# Mutating an antibody Fv against an alphaproteobacterial acylphosphatase

Target acylphosphatase: MTQIDQTQKFIMRGRFGADSFIPWMDRHARKLGLEKRIITASPERIEMAVKGPPALIDAMEMACSLGPIDIWVEDIECLPLNAMPKSDEPVGH

Starting Fv: VH: QVQLVQSGAEVKKPGSSVKVSCKASGGDFSRYKLHWVRQAPGQGLEWMGIIKAKKGKTYYNQRFKGRVTITADESTSTAYMELSSLRSEDTAVYYCARTGYGSGSKYTLNVWGQGTLVTVSS VL: DIVMTQTPLSLSVTPGQPASISCRSSQSLDDDDDYSYLHWYLQKPGQSPQLLIYEASKRASGVPDRFSGSGSGTDFTLKISRVEAEDVGVYYCMQSFVLDSTFGQGTKLEIK

Predicted starting complex, target first:
């Protein structure tokens, strides 16, 4: 049985002031074989697209809910994406 | 202080299912991440899975995929673990445990329930 | 899975003497930020496990300072500077570097 890749948007809220979260997410996505694209990022909110097998996207969501030691993730909302967002979309409007 | 109180001991036949409850008090259950860990008699600890109490997202140890189901009911502040197709080697004490809220403690099993003995025998 | 190996599996100690427990992982548990995702638990007889040490070296609330943890990468150590009767039980290391957490086999500490 062949699994079909999905793309989901992760909307994450929390305390992301430390510089550790994005490199941490890059490492974890790479280990899971997932593609990841940051859509927007601020100290309180990160939106990113994650593409790959559904089961691995679920694992990434759970891992992000914990995150690296020096950040705090309050909530993650995951939404299916119809298309990959462009890198030049407005940030923090 | 957060407390986790589990349901009582159960005796089950092979091939049946068991559902263990874990009721939380003393905190905001919607922010909990709850783990389930089991311990066979005289053996070590085995991680089974995790649930986010809000929205109920789960991730399971691959060893138990297909046999374990973890759920949460926010209205009663209770998580559940159901293990199906029971075998004698599933005889164990089953624990629920919550992660800490602090930055370092969020990767730990900080608060544990008292454990629930499940005995599977013919 | 990350395999966690504890040595010794059993330890018998005279009260007041030190004890040392080793935990080795099959791969590094360190984050790029020098954090180690290695934790220690004590399960006293008839009780649920309780957290002792987190992030390799930090004591949990209420844990006496005779307990200390050290190590990084793949090699970690729990030390008890002066063993007391209340320290009897089984000590487990646990990794949380990946979501599929795993425990060491346990080290049973007994009083001689």
């Amino acid at each position: 049985m062949t699994q079909i890749d999905q793309t989901q948007k992760f909307i994450m809220r929390g305390r992301f002031g430390a510089d550790s979260f994005i490199p941490w997410m890059d490492r974890h996505a790479r280990k899971l074989g997932l593609e990841k694209r940051i859509i927007t990022a601020s100290p309180e909110r990160i939106e990113m697209a994650v593409k790959g097998p559904p089961a691995l996207i679920d694992a990434m969501e759970m891992a992000c809910s914990l995150g690296p030691i020096d950040i705090w993730v309050e909530d993650i909302e995951c939404l299916p994406l119809n298309a990959m967002p462009k890198s030049d979309e407005p940030v923090g409007h | 202080q957060v407390q986790l109180v589990q349901s009582g001991a159960e005796v089950k036949k092979p091939g049946s299912s068991v559902k263990v409850s874990c009721k939380a008090s003393g905190g905001d259950f919607s922010r909990y991440k709850l783990h389930w860990v089991r311990q066979a008699p005289g053996q070590g600890l085995e991680w089974m899975g995790i649930i986010k109490a809000k929205k109920g997202k789960t991730y399971y140890n691959q060893r138990f995929k297909g046999r374990v189901t973890i759920t949460a009911d926010e209205s009663t502040s209770t998580a559940y673990m159901e293990l199906s197709s029971l075998r004698s080697e599933d005889t164990a004490v089953y624990y629920c445990a919550r992660t800490g809220y602090g930055s370092g403690s969020k990767y730990t099993l900080n608060v544990w329930g008292q454990g629930t003995l499940v005995t599977v025998s013919s | 899975d990350i395999v966690m190996t504890q040595t010794p599996l059993s330890l018998s100690v005279t009260p007041g003497q030190p004890a040392s427990i080793s935990c080795r992982s099959s791969q590094s548990l360190d984050d790029d930020d020098d954090y180690s995702y290695l934790h220690w638990y004590l399960q006293k007889p008839g009780q649920s496990p309780q957290l002792l040490i987190y992030e390799a070296s930090k004591r949990a609330s209420g844990v006496p300072d005779r307990f200390s943890g050290s190590g990084s990468g793949t090699d970690f150590t729990l030390k008890i500077s002066r063993v007391e009767a209340e320290d009897v039980g089984v000590y487990y290391c646990m990794q949380s570097f990946v979501l599929d957490s795993t425990f060491g086999q346990g080290t049973k500490l007994e009083i001689k």

The site ran from a helix carrying Asp58, Glu61, Met62 and Leu66, through the loop around Ile69, to a strand bearing Trp72 and Glu74. Another helix contributed Arg27. Structures and binding calls were all computed, and none was checked by experiment.

Antibody residues are marked HC (heavy chain) or LC (light chain), and unmarked residues are the target's. Numbering is sequential along each chain.

## The Met62 helix and its surroundings

Step 1 combined HC K33R, HC K57F and LC F97L. HC Lys33 had rested on Ser65 and Leu66, HC Lys57 had touched Met62 and salt-bridged Asp58 and Glu61, and LC Phe97 had grazed His28 and Lys31. Predicted binding weakened relative to the running best, the starting Fv. The variant could not be placed reliably, so contacts offered no explanation.

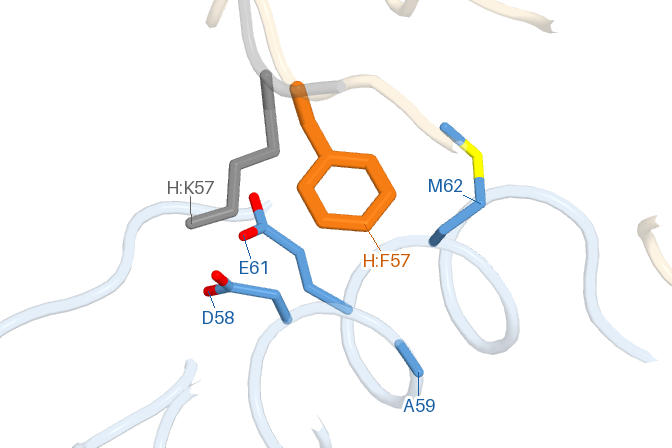
HC K57F near Asp58, Ala59, Glu61 and Met62, with the old side chain gray, the new one orange and target residues blue. Dashes in these pictures mark polar contacts in a single prediction; only those that persist from model to model count as bonds in the text.

Step 2 paired HC R31Q with HC I50M. HC Arg31 had formed a salt bridge with Glu74, and HC Ile50 had leaned on Met62. With these mutations, the modelled complex was weaker. Its pose was uncertain, though losing the charge opposite Glu74 may have contributed.

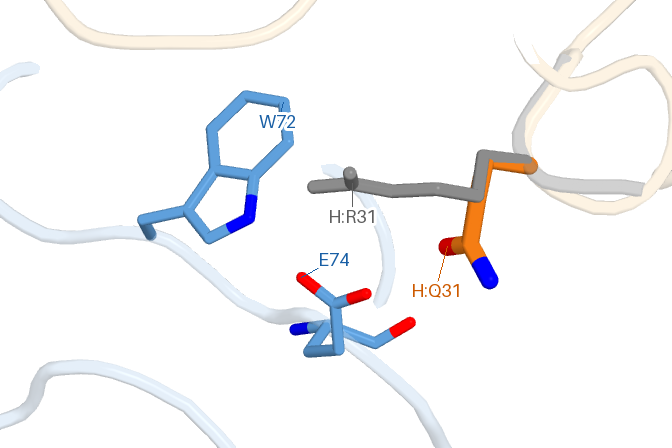
HC R31Q near Trp72 and Glu74, overlaid on the earlier design's pose.

Step 3 made HC K57L, replacing the lysine paired with Asp58 and Glu61, and LC S96T, at a position without steady contact. Compared with the running best, this produced far tighter predicted binding, and both mutations were kept.

HC Leu57 lay against Asp58, Glu61 and Met62, while LC Thr96 still lacked a steady partner. HC Lys55 took over the Glu61 salt bridge from HC Lys52, and HC Lys33 hydrogen-bonded to the Ser65 backbone. Leucine plausibly suited the methionine and the acids' carbon stems, although neither mutation was tested alone.

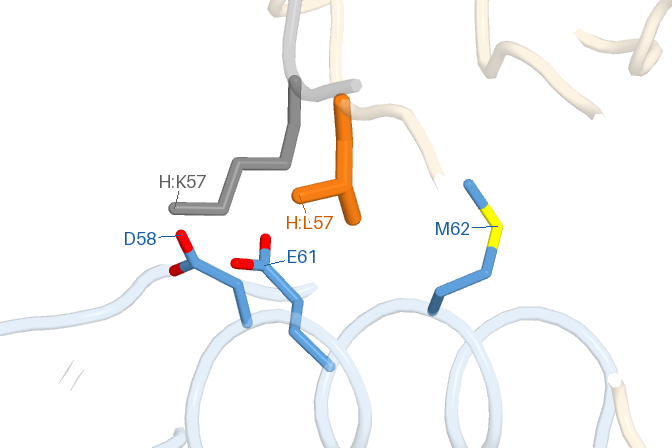
HC K57L beside Asp58, Glu61 and Met62.

## The Ile69 loop

Step 4 was LC Y35V, at a tyrosine covering Ile69 and Asp70. The predicted result for binding was a loss against the running best. Valine reached only Ile69, suggesting that the ring's length mattered.

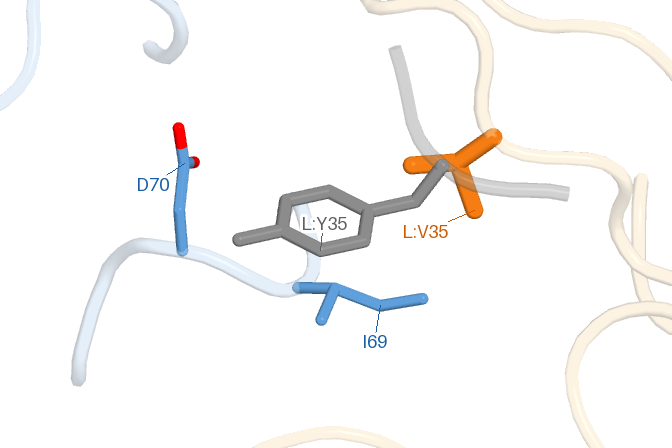
LC Y35V beside Ile69 and Asp70.

Step 5 combined HC K55S, HC K106M and HC Y107N. HC Lys55 had paired with Glu61. HC Lys106 had hydrogen-bonded to the backbone of Leu66, Pro68 and Ile71, and HC Tyr107 to that of Gly67. Predicted binding weakened sharply. None of the replacements kept those polar contacts, though HC Lys52 regained Glu61. Releasing the loop backbone was a likely cost.

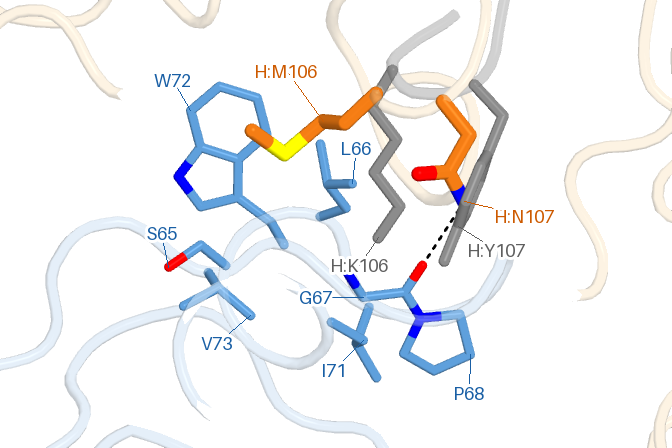
HC K106M and HC Y107N with Ser65, Leu66, Gly67, Pro68, Ile71, Trp72 and Val73.

Step 6 made HC I50A, HC G102I and HC S103V. HC Ile50 had sat on Met62, while HC Gly102 and HC Ser103 had brushed Trp72 and the Ile69 loop, respectively. The modelled complex was far weaker, with no dependable pose. A cavity over Met62 or crowding by the branched side chains could have been responsible.

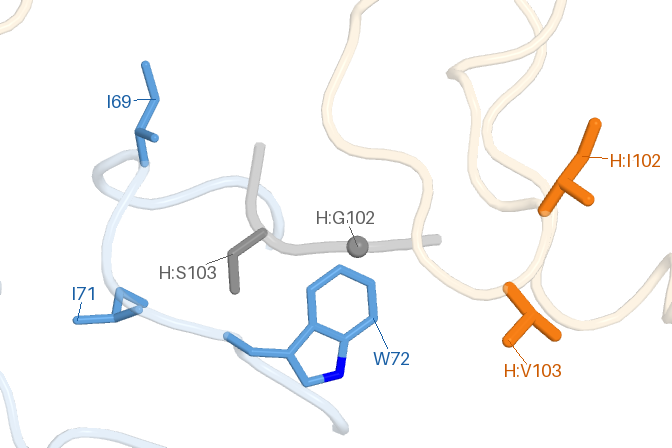
HC S103V and HC G102I near Ile69, Ile71 and Trp72, overlaid on the earlier design's pose.

## The helix face from Asp58 to Leu66

Step 7 paired HC L57N, at the leucine on Asp58, Glu61 and Met62, with HC Y107F, at the tyrosine bonded to Gly67. This produced looser predicted binding than the running best. HC Asn57 traded its packing for a hydrogen bond to Glu61, and HC Phe107, lacking the hydroxyl, kept only Leu66. Either loss could have mattered.

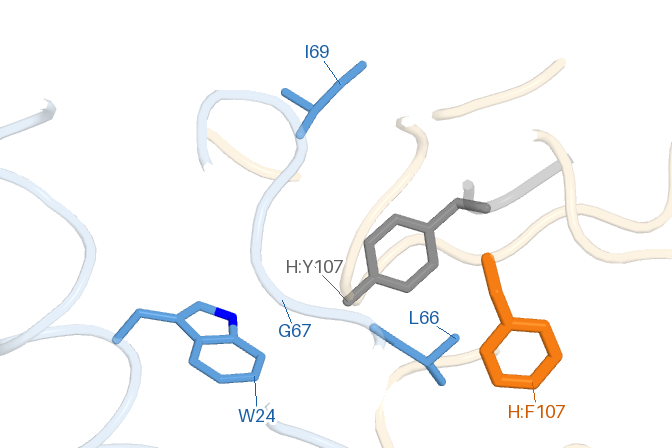
HC Y107F with Trp24, Leu66, Gly67 and Ile69.

Step 8 changed the same helix-facing leucine alone, with HC L57W. The result was a large predicted loss of binding. No trustworthy pose emerged, but the indole was probably too bulky for the space.

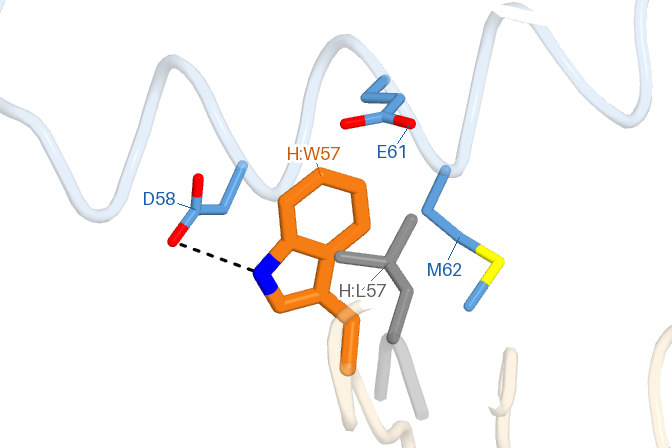
HC L57W beside Asp58, Glu61 and Met62.

Step 9 was HC K33F. The lysine had lain across Met62, Ser65 and Leu66 and bonded to the Ser65 backbone. Predicted binding improved, making this the running best. HC Phe33 covered the same residues without the hydrogen bond. This largely nonpolar patch apparently preferred a ring to a charge, which is costly to remove from water.

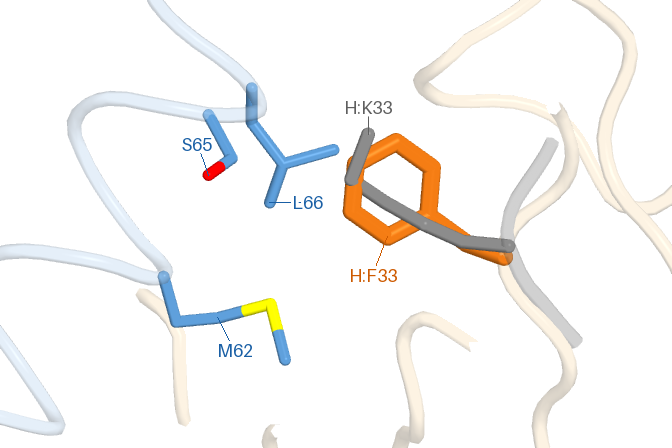
HC K33F against Met62, Ser65 and Leu66.

## Trp72 and the two helices

Step 10 combined HC S103P, HC Y107H and LC V98D. HC Ser103 had skimmed Ile69, HC Tyr107 had contacted Leu66, Gly67 and Ile69, and LC Val98 had just reached Lys31. With these mutations, the modelled complex was tighter, and all three were carried forward.

HC Pro103 settled against Trp72, and HC His107 met Trp24 while preserving the Gly67 hydrogen bond. LC Asp98 salt-bridged Arg27 and Lys31, as LC Asp31 let go of Arg27 and Trp24. An acid facing that basic pair made chemical sense, but the credit could not be divided.

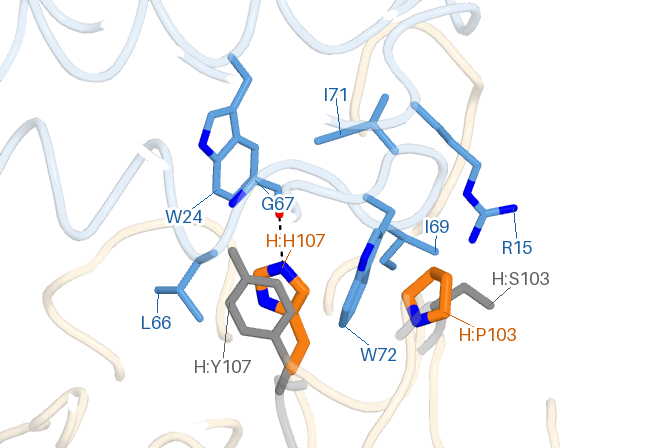
HC Y107H and HC S103P with Arg15, Trp24, Leu66, Gly67, Ile69, Ile71 and Trp72.

Step 11 made HC F33I, LC T96L and LC D98S. HC Phe33 had spanned Met62, Ser65 and Leu66, LC Thr96 had grazed Trp24, and LC Asp98 had held Arg27 and Lys31. The mutations produced looser predicted binding. HC Ile33 retained only Leu66, LC Leu96 made no steady contact, and LC Ser98 offered just a hydrogen bond to Lys31. Reduced helix coverage and lost charge pairing were both plausible causes.

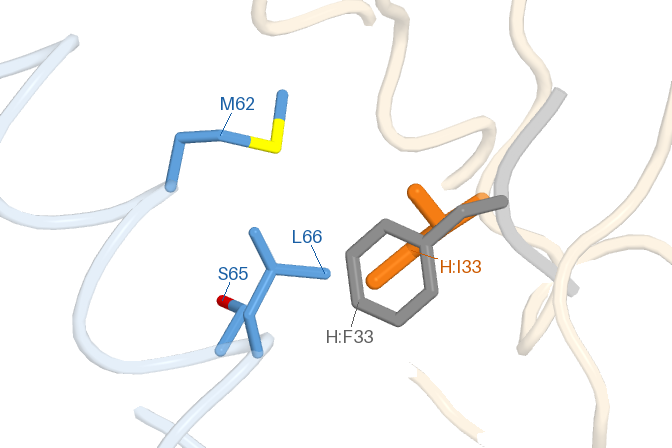
HC F33I against Met62, Ser65 and Leu66.

Step 12 was HC A53P, at an alanine with no lasting target contact. The predicted result was approximate parity with the running best, so alanine stayed. Proline did not engage the target either, which probably explained the indifference.

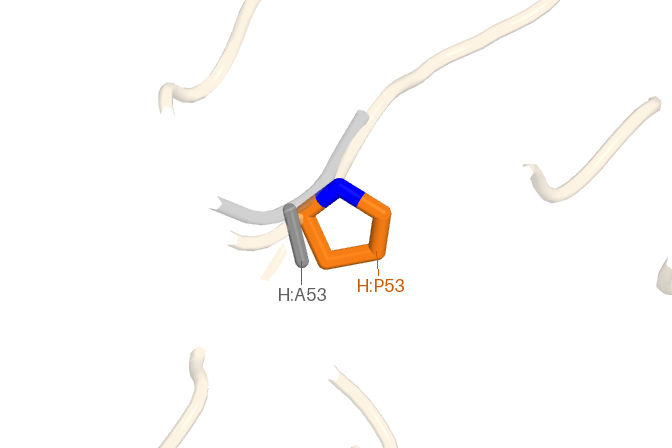
HC A53P, with no target residue close enough to draw.

## The Gly67 to Trp72 stretch and its neighbors

Step 13 combined HC L57D, LC Y35S and LC Y37G. HC Leu57 had covered Asp58, Glu61 and Met62, and LC Tyr35 had covered Ile69 and Asp70. LC Tyr37 had touched Trp24, Pro68 and Ile69, bonding to the Ile69 backbone. Predicted binding weakened greatly. HC Asp57 put negative charge beside Glu61, LC Ser35 scarcely reached Ile69, and LC Gly37 lost contact. Repulsion probably compounded the missing aromatic packing.

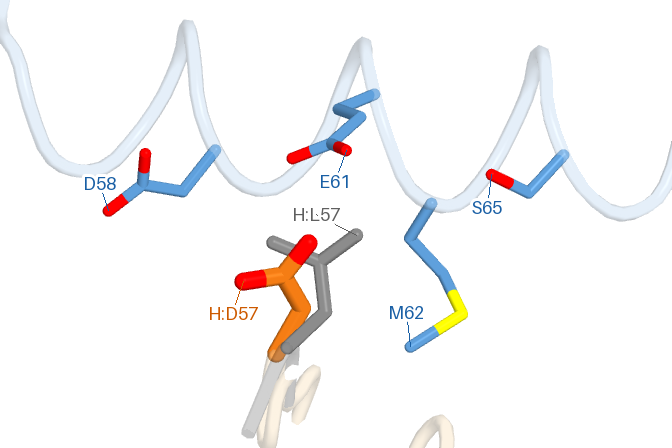
HC L57D near Asp58, Glu61, Met62 and Ser65.

Step 14 was HC G102Y, at the glycine brushing Trp72. The modelled complex was about as tight as before, and glycine was retained. Tyrosine also only grazed Trp72, while HC Lys106 exchanged its Pro68 and Ile71 hydrogen bonds for Trp72 packing, perhaps an even trade.

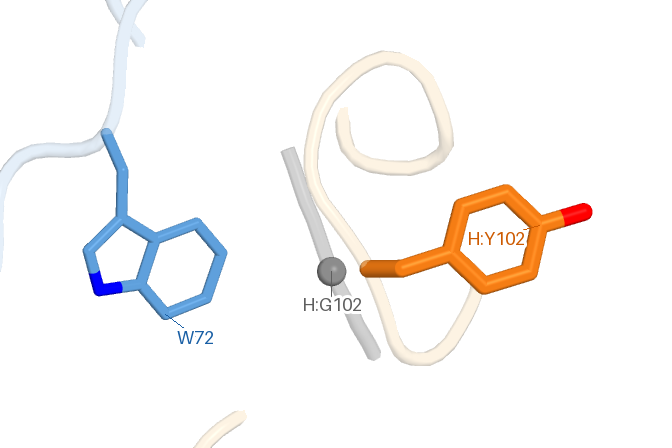
HC G102Y beside Trp72.

Step 15, HC P103L, replaced the proline resting on Trp72. It produced roughly equivalent predicted binding and was not kept. Leucine contacted Ile71 and Trp72, suggesting that either nonpolar side chain could serve.

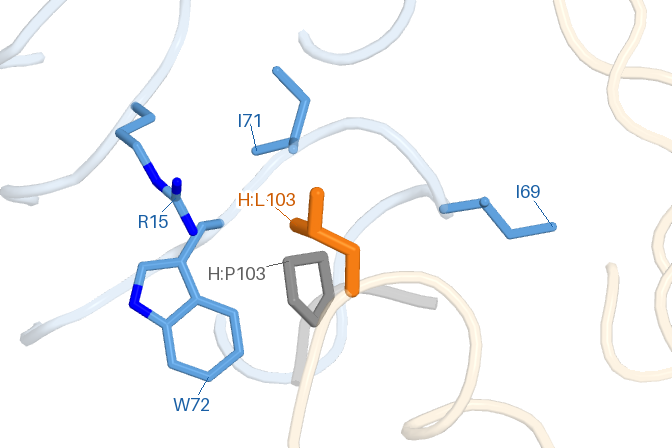
HC P103L with Arg15, Ile69, Ile71 and Trp72.

Step 16 was LC Y37K, at the tyrosine contacting Trp24, Pro68 and Ile69. The result was a predicted loss of binding. Lysine kept only the Ile69 packing, without the backbone hydrogen bond, and HC His107 lost Trp24. A flexible, charged chain seemed a poor substitute for a broad ring with a hydroxyl.

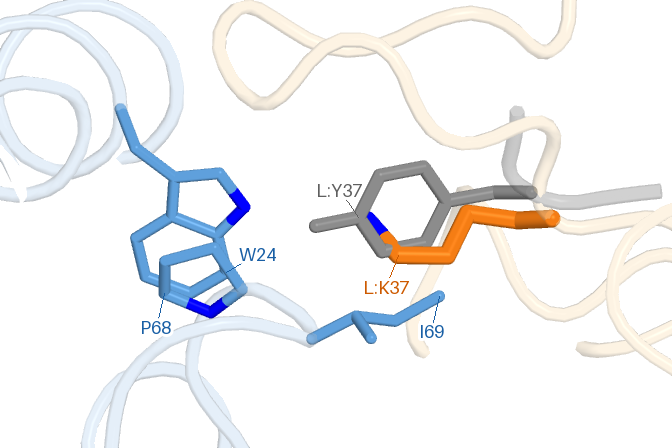
LC Y37K beside Trp24, Pro68 and Ile69.

Step 17 made HC K106S, LC D32L and LC E55V. HC Lys106 had bonded to the Leu66, Pro68 and Ile71 backbone, LC Asp32 had touched Pro23, and LC Glu55 had touched Ile69. Predicted binding was essentially unchanged, and the running best stood.

HC Ser106 held only Leu66, while both LC replacements kept their partners. HC Gly104 gained a backbone bond with Ile69, LC Asp31 regained Arg27, and like-charge contacts with Asp70 disappeared. These shifts may have offset the lysine's loss.

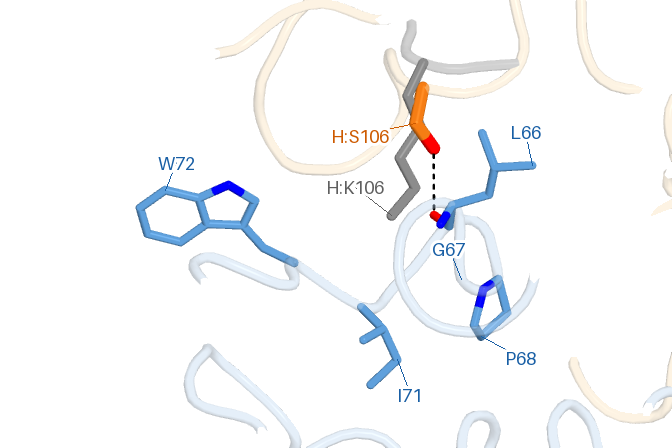
HC K106S with Leu66, Gly67, Pro68, Ile71 and Trp72.

Step 18 paired HC L57H, at the leucine over Asp58, Glu61 and Met62, with LC Y35V, at the tyrosine over Ile69 and Asp70. With both introduced, the modelled complex was weaker. Histidine preserved the packing and added a hydrogen bond to Glu61, whereas valine again missed Asp70. Since LC Y35V alone had hurt earlier, histidine was not necessarily at fault.

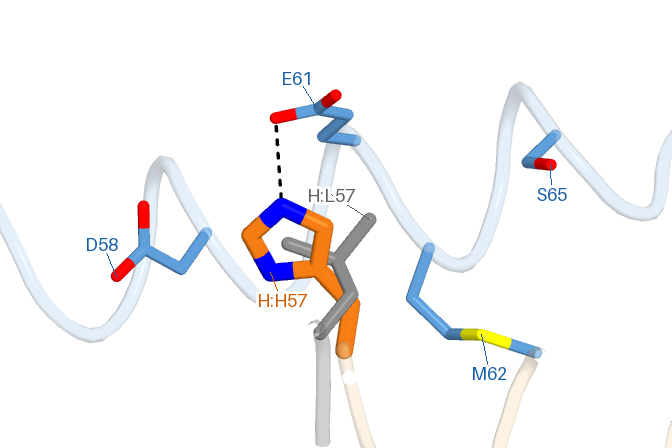
HC L57H near Asp58, Glu61, Met62 and Ser65.

## The whole interface

The overall best came from step 10 and was predicted to bind far better than the start, with a confidently modelled interface. It carried HC K33F, HC K57L, HC S103P, HC Y107H, LC S96T and LC V98D.

Final Fv: VH: QVQLVQSGAEVKKPGSSVKVSCKASGGDFSRYFLHWVRQAPGQGLEWMGIIKAKKGLTYYNQRFKGRVTITADESTSTAYMELSSLRSEDTAVYYCARTGYGPGSKHTLNVWGQGTLVTVSS VL: DIVMTQTPLSLSVTPGQPASISCRSSQSLDDDDDYSYLHWYLQKPGQSPQLLIYEASKRASGVPDRFSGSGSGTDFTLKISRVEAEDVGVYYCMQTFDLDSTFGQGTKLEIK

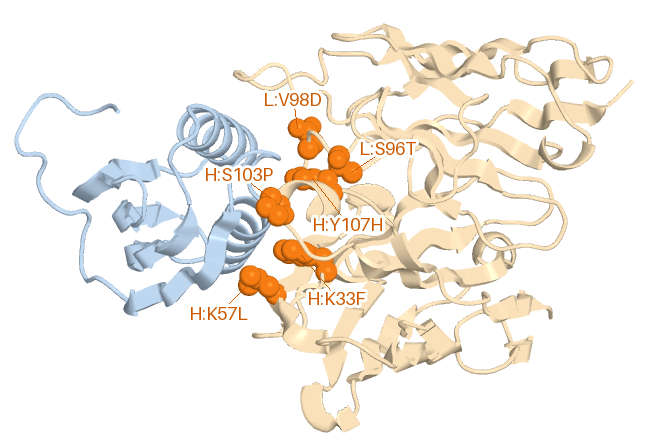
The final complex, with the target pale blue, the Fv pale orange and side chains that differ from the start as orange spheres.

On the Met62 helix, the predictions favored nonpolar coverage: an aromatic ring at HC 33 and a leucine-sized side chain at HC 57, supported by HC Ile50, with HC Lys55 pairing with Glu61. Along the Ile69 loop, they favored tyrosines at LC 35 and LC 37, and a ring at HC 107 able to hydrogen-bond to the Gly67 backbone. An acid at LC 98 appeared to suit Arg27 and Lys31, though the evidence there and at HC 107 came only from combined mutations.

Proline and leucine served about equally at HC 103, and HC 53 and HC 102 each tolerated a single substitution. HC Lys106 gripped the loop backbone but was replaceable in one combination. The predictions argued against tryptophan at HC 57, and probably an acid there too, and against giving up the LC tyrosine rings or stripping hydrogen-bond donors from the loop without compensation.